Nanobody substitutions against a META domain-containing protein

The target is a META domain-containing protein from Rhodobacterales, possibly a single domain of it. Its site combines a helical face with neighbouring strands and loops.

Target sequence: MPPVGAWVLQSDPSITLEVDAEFNFYGQGPCNRYFGRFEVVETGLRSGPIGATLMACPNLDQEFAYFSALEATRSTAVEDGQLVLRSAEGAALVFSPQP

Starting nanobody: EVQLVESGGGLVQPGGSLRLSCTASGMIFNILEMGWYRQAPGNQRELAATIYDTGAKNYADSVKGRFTISRDKNTVYLQMNSLKPEDTAVYYCHLARVDDEGYYFVYWGQGTQVTVSS

This is the structural model for those sequences.
């Protein structure tokens, strides 16, 4: 079930994530607005390519690190009102609802 | 559709060397950046090394002086010397390109395992 809603990253609330009922995702990354889609496959989730605007970005590596963590996501859950995206290796991104 | 094919992973003893390569399939123009991310169990995926279309390179502090990134057109290489057990991870090739509408897209490969163990 897609975690439909608007979310902010707990470690950096300037980073946002919105998810729709079709697992499309959108948001504000470290530098650029971004978009993509998770596909539901038999073994979990797979991310398609992540696209973004091309604004000047003094630290593009920071943005790539966030997109890398998004792409690594294999499952989602809402736990205690928080969205948790987990990789196969056990690492997680944790989001709070956007006010 | 971009596909990234990694090779060169394997098992090696501490102090050894490996050379990873990754080729982007298809006719890909306007490559902004290619590089390598790695993920050890329980950790977030992290940058190992990147190389930009300008020739600028960026390395994680933990690999500086030991890893060397290079690129030849659609193929990126990572020479890994003086390998340590903490370098054990799945290494993912990554590519960013700019499309004809001015957006950029990022891609990752399926990964290649590097294991450093005696």
């Amino acid at each position: 079930m897609p975690p439909v809603g608007a979310w902010v990253l707990q470690s950096d609330p300037s980073i946002t994530l919105e998810v729709d009922a079709e697992f499309n995702f959108y948001g504000q990354g470290p530098c650029n607005r971004y978009f993509g889609r998770f596909e539901v496959v038999e073994t979990g989730l797979r991310s398609g390519p992540i696209g973004a605007t091309l604004m000047a970005c003094p630290n593009l590596d920071q943005e790539f690190a966030y997109f890398s963590a998004l792409e690594a996501t294999r499952s989602t859950a809402v736990e205690d009102g928080q969205l948790v995206l987990r990789s196969a290796e056990g690492a997680a991104l944790v989001f709070s609802p956007q006010p | 559709e971009v596909q990234l094919v990694e090779s060169g992973g394997g098992l090696v003893q501490p102090g050894g060397s490996l050379r990873l390569s990754c080729t982007a399939s298809g006719m890909i123009f306007n490559i902004l950046e290619m590089g390598w991310y790695r993920q050890a169990p329980g950790n977030q995926r992290e940058l190992a090394a990147t190389i930009y279309d300008t020739g600028a390179k960026n390395y994680a502090d933990s690999v500086k002086g030991r890893f060397t990134i290079s690129r030849d057109k659609n193929t990126v290489y990572l020479q890994m010397n003086s390998l340590k057990p903490e370098d054990t991870a799945v290494y993912y090739c990554h590519l960013a390109r700019v499309d004809d509408e001015g957006y950029y897209f990022v891609y990752w490969g399926q990964g290649t395992q590097v294991t450093v163990s005696s």

All structures and binding effects described here are computed, not measured. Numbering runs sequentially along each chain, without an antibody scheme. Substituted residues always belong to the binder, and the partners they touch to the target. The nanobody initially lays its CDR3 loop along target residues Pro49 to Leu54, and meets the helix bearing Phe64 and Phe67 with both loops and framework.

1. What does Glu33Ala + Val106Arg do? Glu33 in CDR1 rests on the target's Phe64, while Val106 in CDR3 contacts Ile50, Phe64 and Phe67. The pair is predicted to diminish binding sharply, and no reliable pose emerges. Charged arginine probably suits this hydrophobic patch poorly, though Ala33 may contribute.

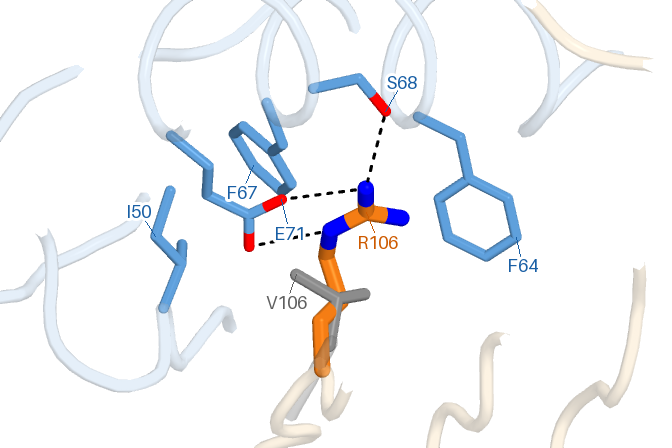
Val106Arg near Ile50, Phe64, Phe67, Ser68 and Glu71, with the old side chain gray, the new one orange and target residues blue. Only one of the repeated predictions is pictured each time, with dashes for its possible hydrogen bonds; only those that persist from model to model count as bonds in the text.

2. How does His94Arg + Gly102Tyr fare? Both are in CDR3, where His94 leans on the target's Phe64 and Gly102 grazes Leu54. Predicted binding falls steeply, leaving the placement uncertain. Arginine may be too long and polar beside Phe64, but tyrosine's effect cannot be separated.

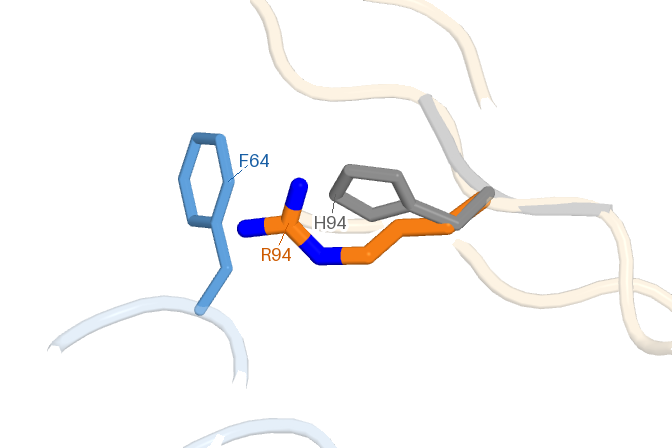
His94Arg beside Phe64, overlaid on the earlier pose.

3. What about Tyr104Lys + Phe105Val in CDR3? Tyr104 contacts target residues Ala52 to Leu54, Phe64 and Phe67, and hydrogen-bonds to Glu63; Phe105 covers Phe35 and Gly51. This candidate is predicted to diminish binding greatly. It has no dependable pose, perhaps because lysine brings charge into largely nonpolar surroundings.

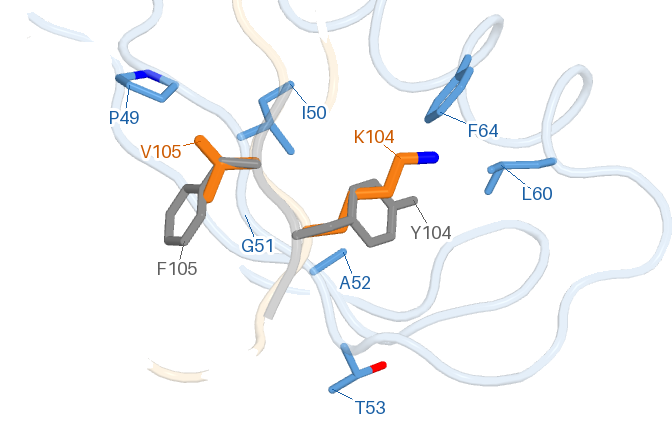
Tyr104Lys + Phe105Val overlaid on the earlier pose, near Pro49 to Thr53, Leu60 and Phe64.

4. What follows from His94Asn + Tyr103Val? His94 touches the target's Phe64, and Tyr103 in CDR3 lies against Phe35, Ala52 and Thr53. Binding is predicted to diminish heavily, with no trustworthy pose. Both positions lose a ring, and either loss could matter.

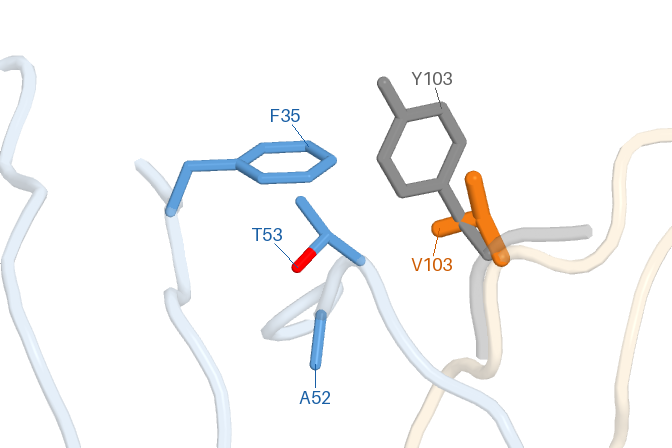
Tyr103Val near Phe35, Ala52 and Thr53.

5. How does Tyr52Lys + Tyr107Phe compare? Tyr52 in CDR2 contacts the target's Leu60 and Phe64 and hydrogen-bonds to Asp61; Tyr107 in CDR3 sits on Pro49. The pair is predicted to boost binding and becomes the best design so far. Phe107 stays on Pro49, suggesting that the hydroxyl is dispensable. Lys52 makes no lasting contact and the binder's Tyr37 leaves Phe64, so the contacts do not explain the gain.

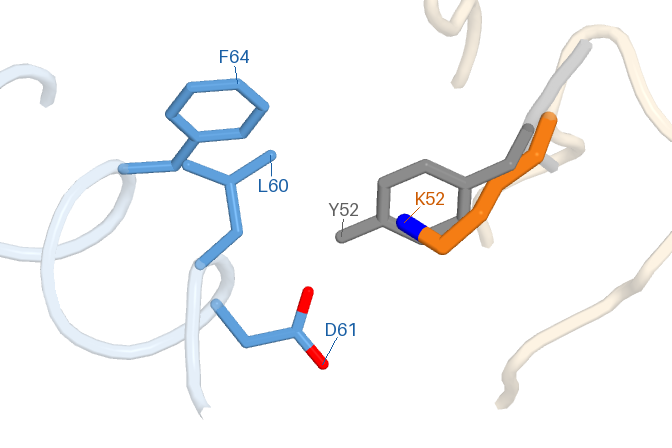
Tyr52Lys near Leu60, Asp61 and Phe64.

6. What happens with His94Phe + Val106Phe? Both original residues touch the target's Phe64, and Val106 also meets Ile50 and Phe67. The substitutions are predicted to diminish binding. Phe94 only brushes Phe64, while Phe106 keeps the backbone hydrogen bond to Ile50 but no longer packs against it. Binder residues Glu33, Ala96 and Val98 also lose contacts. Two rigid rings may fit awkwardly here.

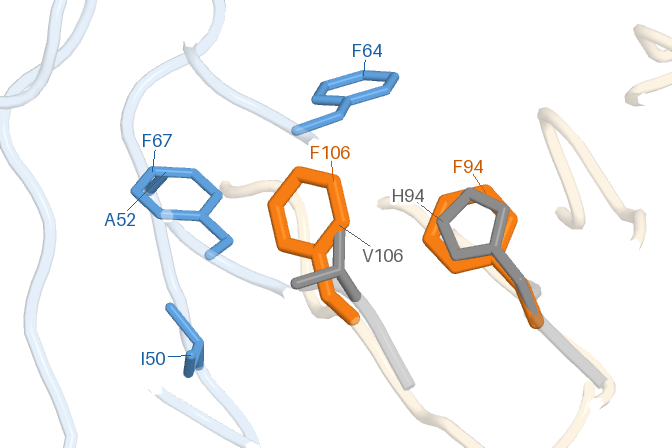
Val106Phe + His94Phe near Ile50, Ala52, Phe64 and Phe67.

7. Where does Tyr103Arg + Phe107Trp lead? Tyr103 contacts the target's Phe35, Ala52 and Thr53, and Phe107 contacts Pro49. A large drop in binding is predicted. Arg103 retains Phe35 and Ala52, and Trp107 retains Pro49. Losing only the Thr53 contact hardly explains so big a change.

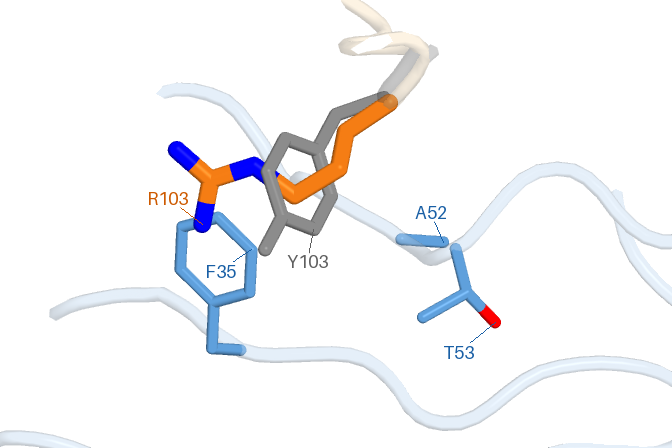
Tyr103Arg near Phe35, Ala52 and Thr53.

8. What is the effect of Leu32Phe + Tyr104Phe? Leu32 in CDR1 skims the target's Leu60, while Tyr104 lies between the Ala52 stretch and the helix, hydrogen-bonding to Glu63. This is predicted to diminish binding severely, and the pose is unresolved. Phe32 may crowd its surroundings, or a ring at 104 may fit poorly without its hydroxyl.

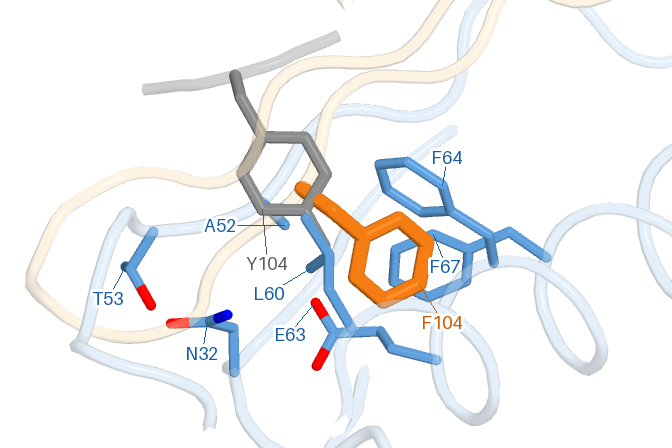
Tyr104Phe overlaid on the earlier pose, with Ala52, Thr53, Glu63, Phe64 and Phe67 among the target residues drawn.

9. How about Glu33Asp + Tyr103Trp? Glu33 touches the target's Phe64 near the similarly charged Asp61, and Tyr103 covers Phe35, Ala52 and Thr53. Modelled binding is far weaker, with no convincing pose. Aspartate keeps the charge with less reach and tryptophan adds bulk; either might be responsible.

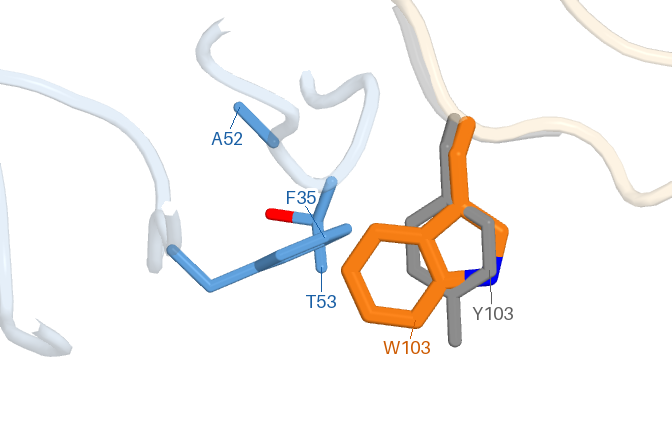
Tyr103Trp near Phe35, Ala52 and Thr53.

10. What does Val98Gly + Tyr103Lys bring? Val98 in CDR3 rests on the target's Leu54, and Tyr103 on Phe35, Ala52 and Thr53. Predicted binding is essentially unchanged, so neither substitution is kept. Gly98 loses contact, Lys103 holds Phe35 and Ala52, and the binder's Gly102 gains a backbone hydrogen bond to Leu54. That bond may offset the lost packing.

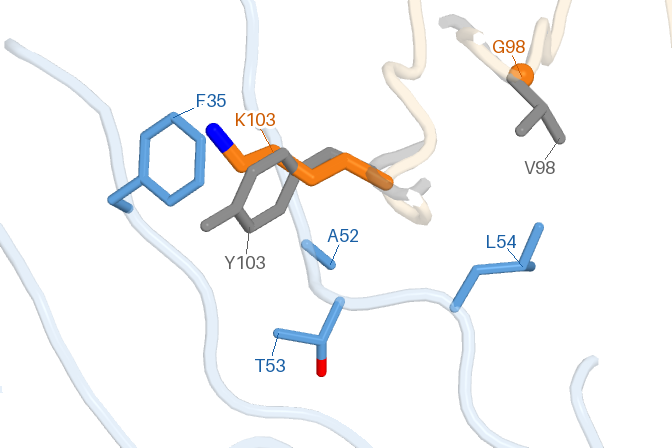
Tyr103Lys + Val98Gly near Phe35, Ala52, Thr53 and Leu54.

11. How does Gly102Asp + Tyr103Val perform? Gly102 lightly touches the target's Thr53 and Leu54, beside Tyr103 on Phe35, Ala52 and Thr53. Binding is predicted to stay about level, and the pair is set aside. Val103 keeps only Phe35, while Asp102 forms a possibly compensating backbone hydrogen bond with Leu54. Valine's acceptability here casts suspicion on His94Asn in candidate 4.

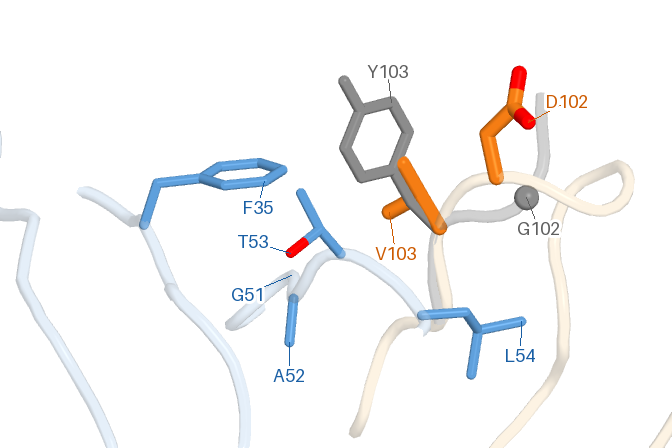
Tyr103Val + Gly102Asp near Phe35 and Gly51 to Leu54.

12. What results from Tyr104Ile + Val106Leu? Tyr104 reaches from the target's Ala52 stretch to Glu63, Phe64 and Phe67; Val106 contacts Ile50 and both phenylalanines. This candidate is predicted to boost binding and is now the best design so far. Ile104 packs on Ala52 and Leu54, Leu106 on Phe64 and Phe67, and their backbone hydrogen bonds to Ala52 and Ile50 persist. The Glu63 bond disappears, as do contacts from the binder's Glu33, Ala96 and Val98. The two aliphatic side chains may simply fit better together, though neither is tested alone.

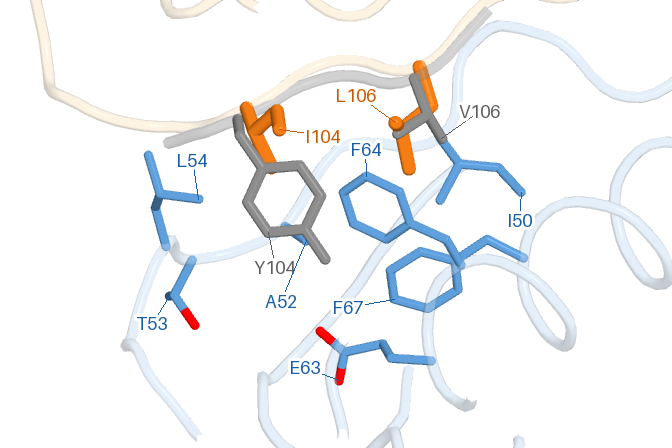
Tyr104Ile + Val106Leu near Ile50, Ala52 to Leu54, Glu63, Phe64 and Phe67.

13. What about Phe105Gln + Leu106Ala? Phe105 covers the target's Phe35 and Gly51, and Leu106 meets Phe64 and Phe67. The pair is predicted to diminish binding drastically, without a credible pose. Alanine is probably too short to cover the helix's rings, and glutamine removes further hydrophobic surface.

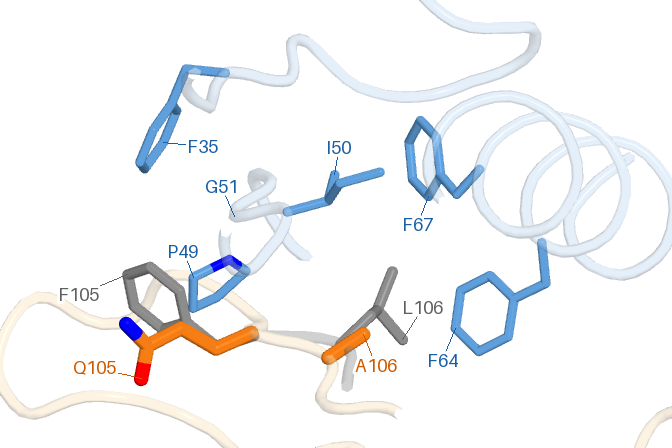
Leu106Ala + Phe105Gln overlaid on the earlier pose, near Phe35, Pro49 to Gly51, Phe64 and Phe67.

14. How does Gly102Leu + Phe105Val fare? Gly102 grazes the target's Leu54, while Phe105 lies on Phe35 and Gly51. Little change in binding is predicted, and neither is adopted. Leu102 brushes Ala52 to Leu54, and Val105 brushes Pro49 to Gly51. The ring at 105 appears replaceable here, which points toward Tyr104Lys in candidate 3.

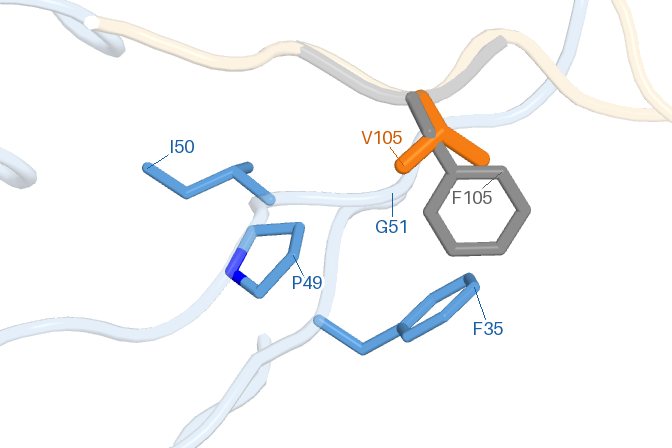
Phe105Val near Phe35, Pro49, Ile50 and Gly51.

15. What does Leu106Tyr + Phe107Asn do? Leu106 contacts the target's Phe64 and Phe67, and Phe107 contacts Pro49. Binding is predicted to diminish greatly. These contacts and the backbone bond to Ile50 all survive, so they leave the drop unexplained. Tyrosine's bulk or asparagine's polarity could worsen the fit.

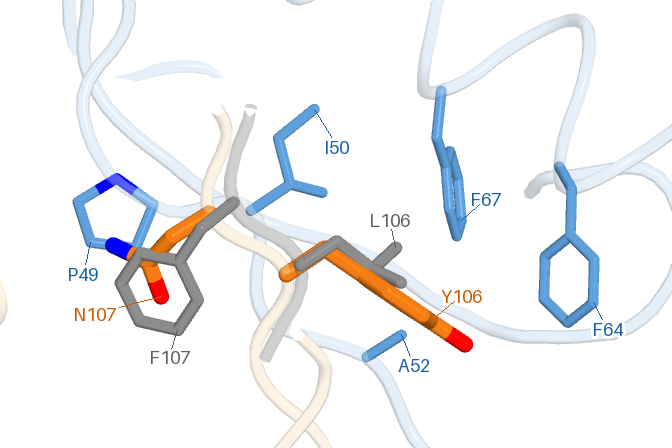
Leu106Tyr + Phe107Asn near Pro49, Ile50, Ala52, Phe64 and Phe67.

16. Where does Gly102Trp + Leu106Glu lead? Gly102 skims the target's Leu54, and Leu106 sits against Phe64 and Phe67. Computed binding plunges, and no clear pose remains. Burying a carboxylate against aromatic rings is a likely cost, although tryptophan may add to it.

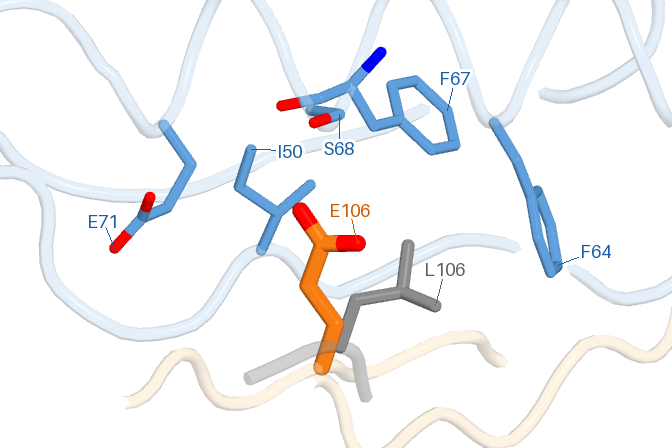
Leu106Glu overlaid on the earlier pose, near Ile50, Phe64, Phe67, Ser68 and Glu71.

17. What happens with Ile104Glu + Phe107Lys? Ile104 packs against the target's Ala52 and Leu54, and Phe107 against Pro49. Together they are predicted to diminish binding sharply, leaving the pose undetermined. Both put charge on nonpolar partners, plausibly shedding water without gaining a salt bridge.

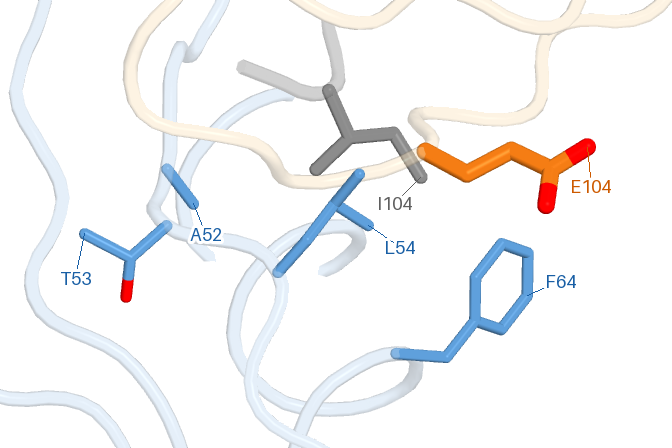
Ile104Glu near Ala52, Thr53, Leu54 and Phe64.

18. How does Gly102Ala + Tyr103Asp compare? Gly102 grazes the target's Leu54, and Tyr103 rests on Phe35 and Thr53. Much weaker binding is predicted. Ala102 still grazes Leu54, but Asp103 makes only glancing contact with Phe35, Ala52 and Thr53. Since position 102 accepted larger residues, aspartate's poor packing on Phe35 is the likelier cause.

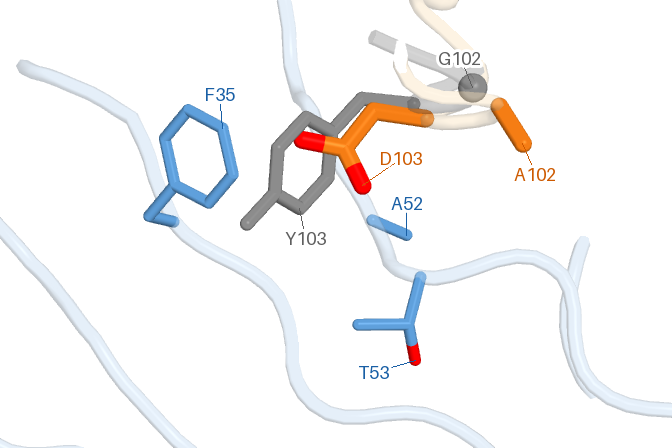
Tyr103Asp + Gly102Ala near Phe35, Ala52 and Thr53.

The best design overall is candidate 12, carrying Tyr52Lys + Tyr104Ile + Val106Leu + Tyr107Phe. It has a confidently modelled interface and is predicted to bind far better than the starting nanobody.

Final sequence: EVQLVESGGGLVQPGGSLRLSCTASGMIFNILEMGWYRQAPGNQRELAATIKDTGAKNYADSVKGRFTISRDKNTVYLQMNSLKPEDTAVYYCHLARVDDEGYIFLFWGQGTQVTVSS

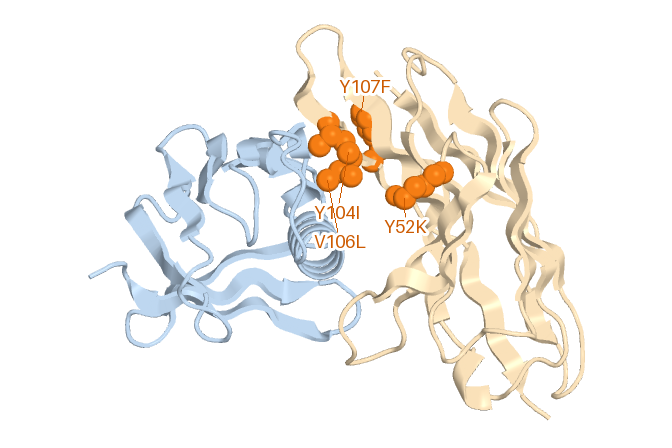
The final complex, with the target pale blue, the binder pale orange and side chains that differ from the start as orange spheres.

The predictions favor a hydrophobic CDR3 stretch from 103 to 107, held by backbone hydrogen bonds from binder positions 104 and 106 to the target's Ala52 and Ile50. They prefer isoleucine at 104 against Ala52 and Leu54, paired with leucine at 106 against Phe64 and Phe67, and phenylalanine at 107 on Pro49. Positions 103 and 105 cover the target's Phe35 with aromatic rings, though some pairs tolerate lysine or valine at 103 and valine at 105.

The framework supplies further contacts, untested by substitution. Binder Trp108 lies on the target's Phe67, Ser68 and Glu71, Arg45 forms a salt bridge with Glu71, and Gln39, Gly42, Gln44 and Tyr92 hydrogen-bond to the target's Ser87 to Ala92 region.

Because every substitution came paired, the warnings are inferences. The predictions disfavor charge at 104 or 106, alanine or an aromatic ring at 106, and aspartate at 103. Every candidate that replaced binder Glu33 or His94, or put tryptophan, asparagine or lysine at 107, also lost predicted binding.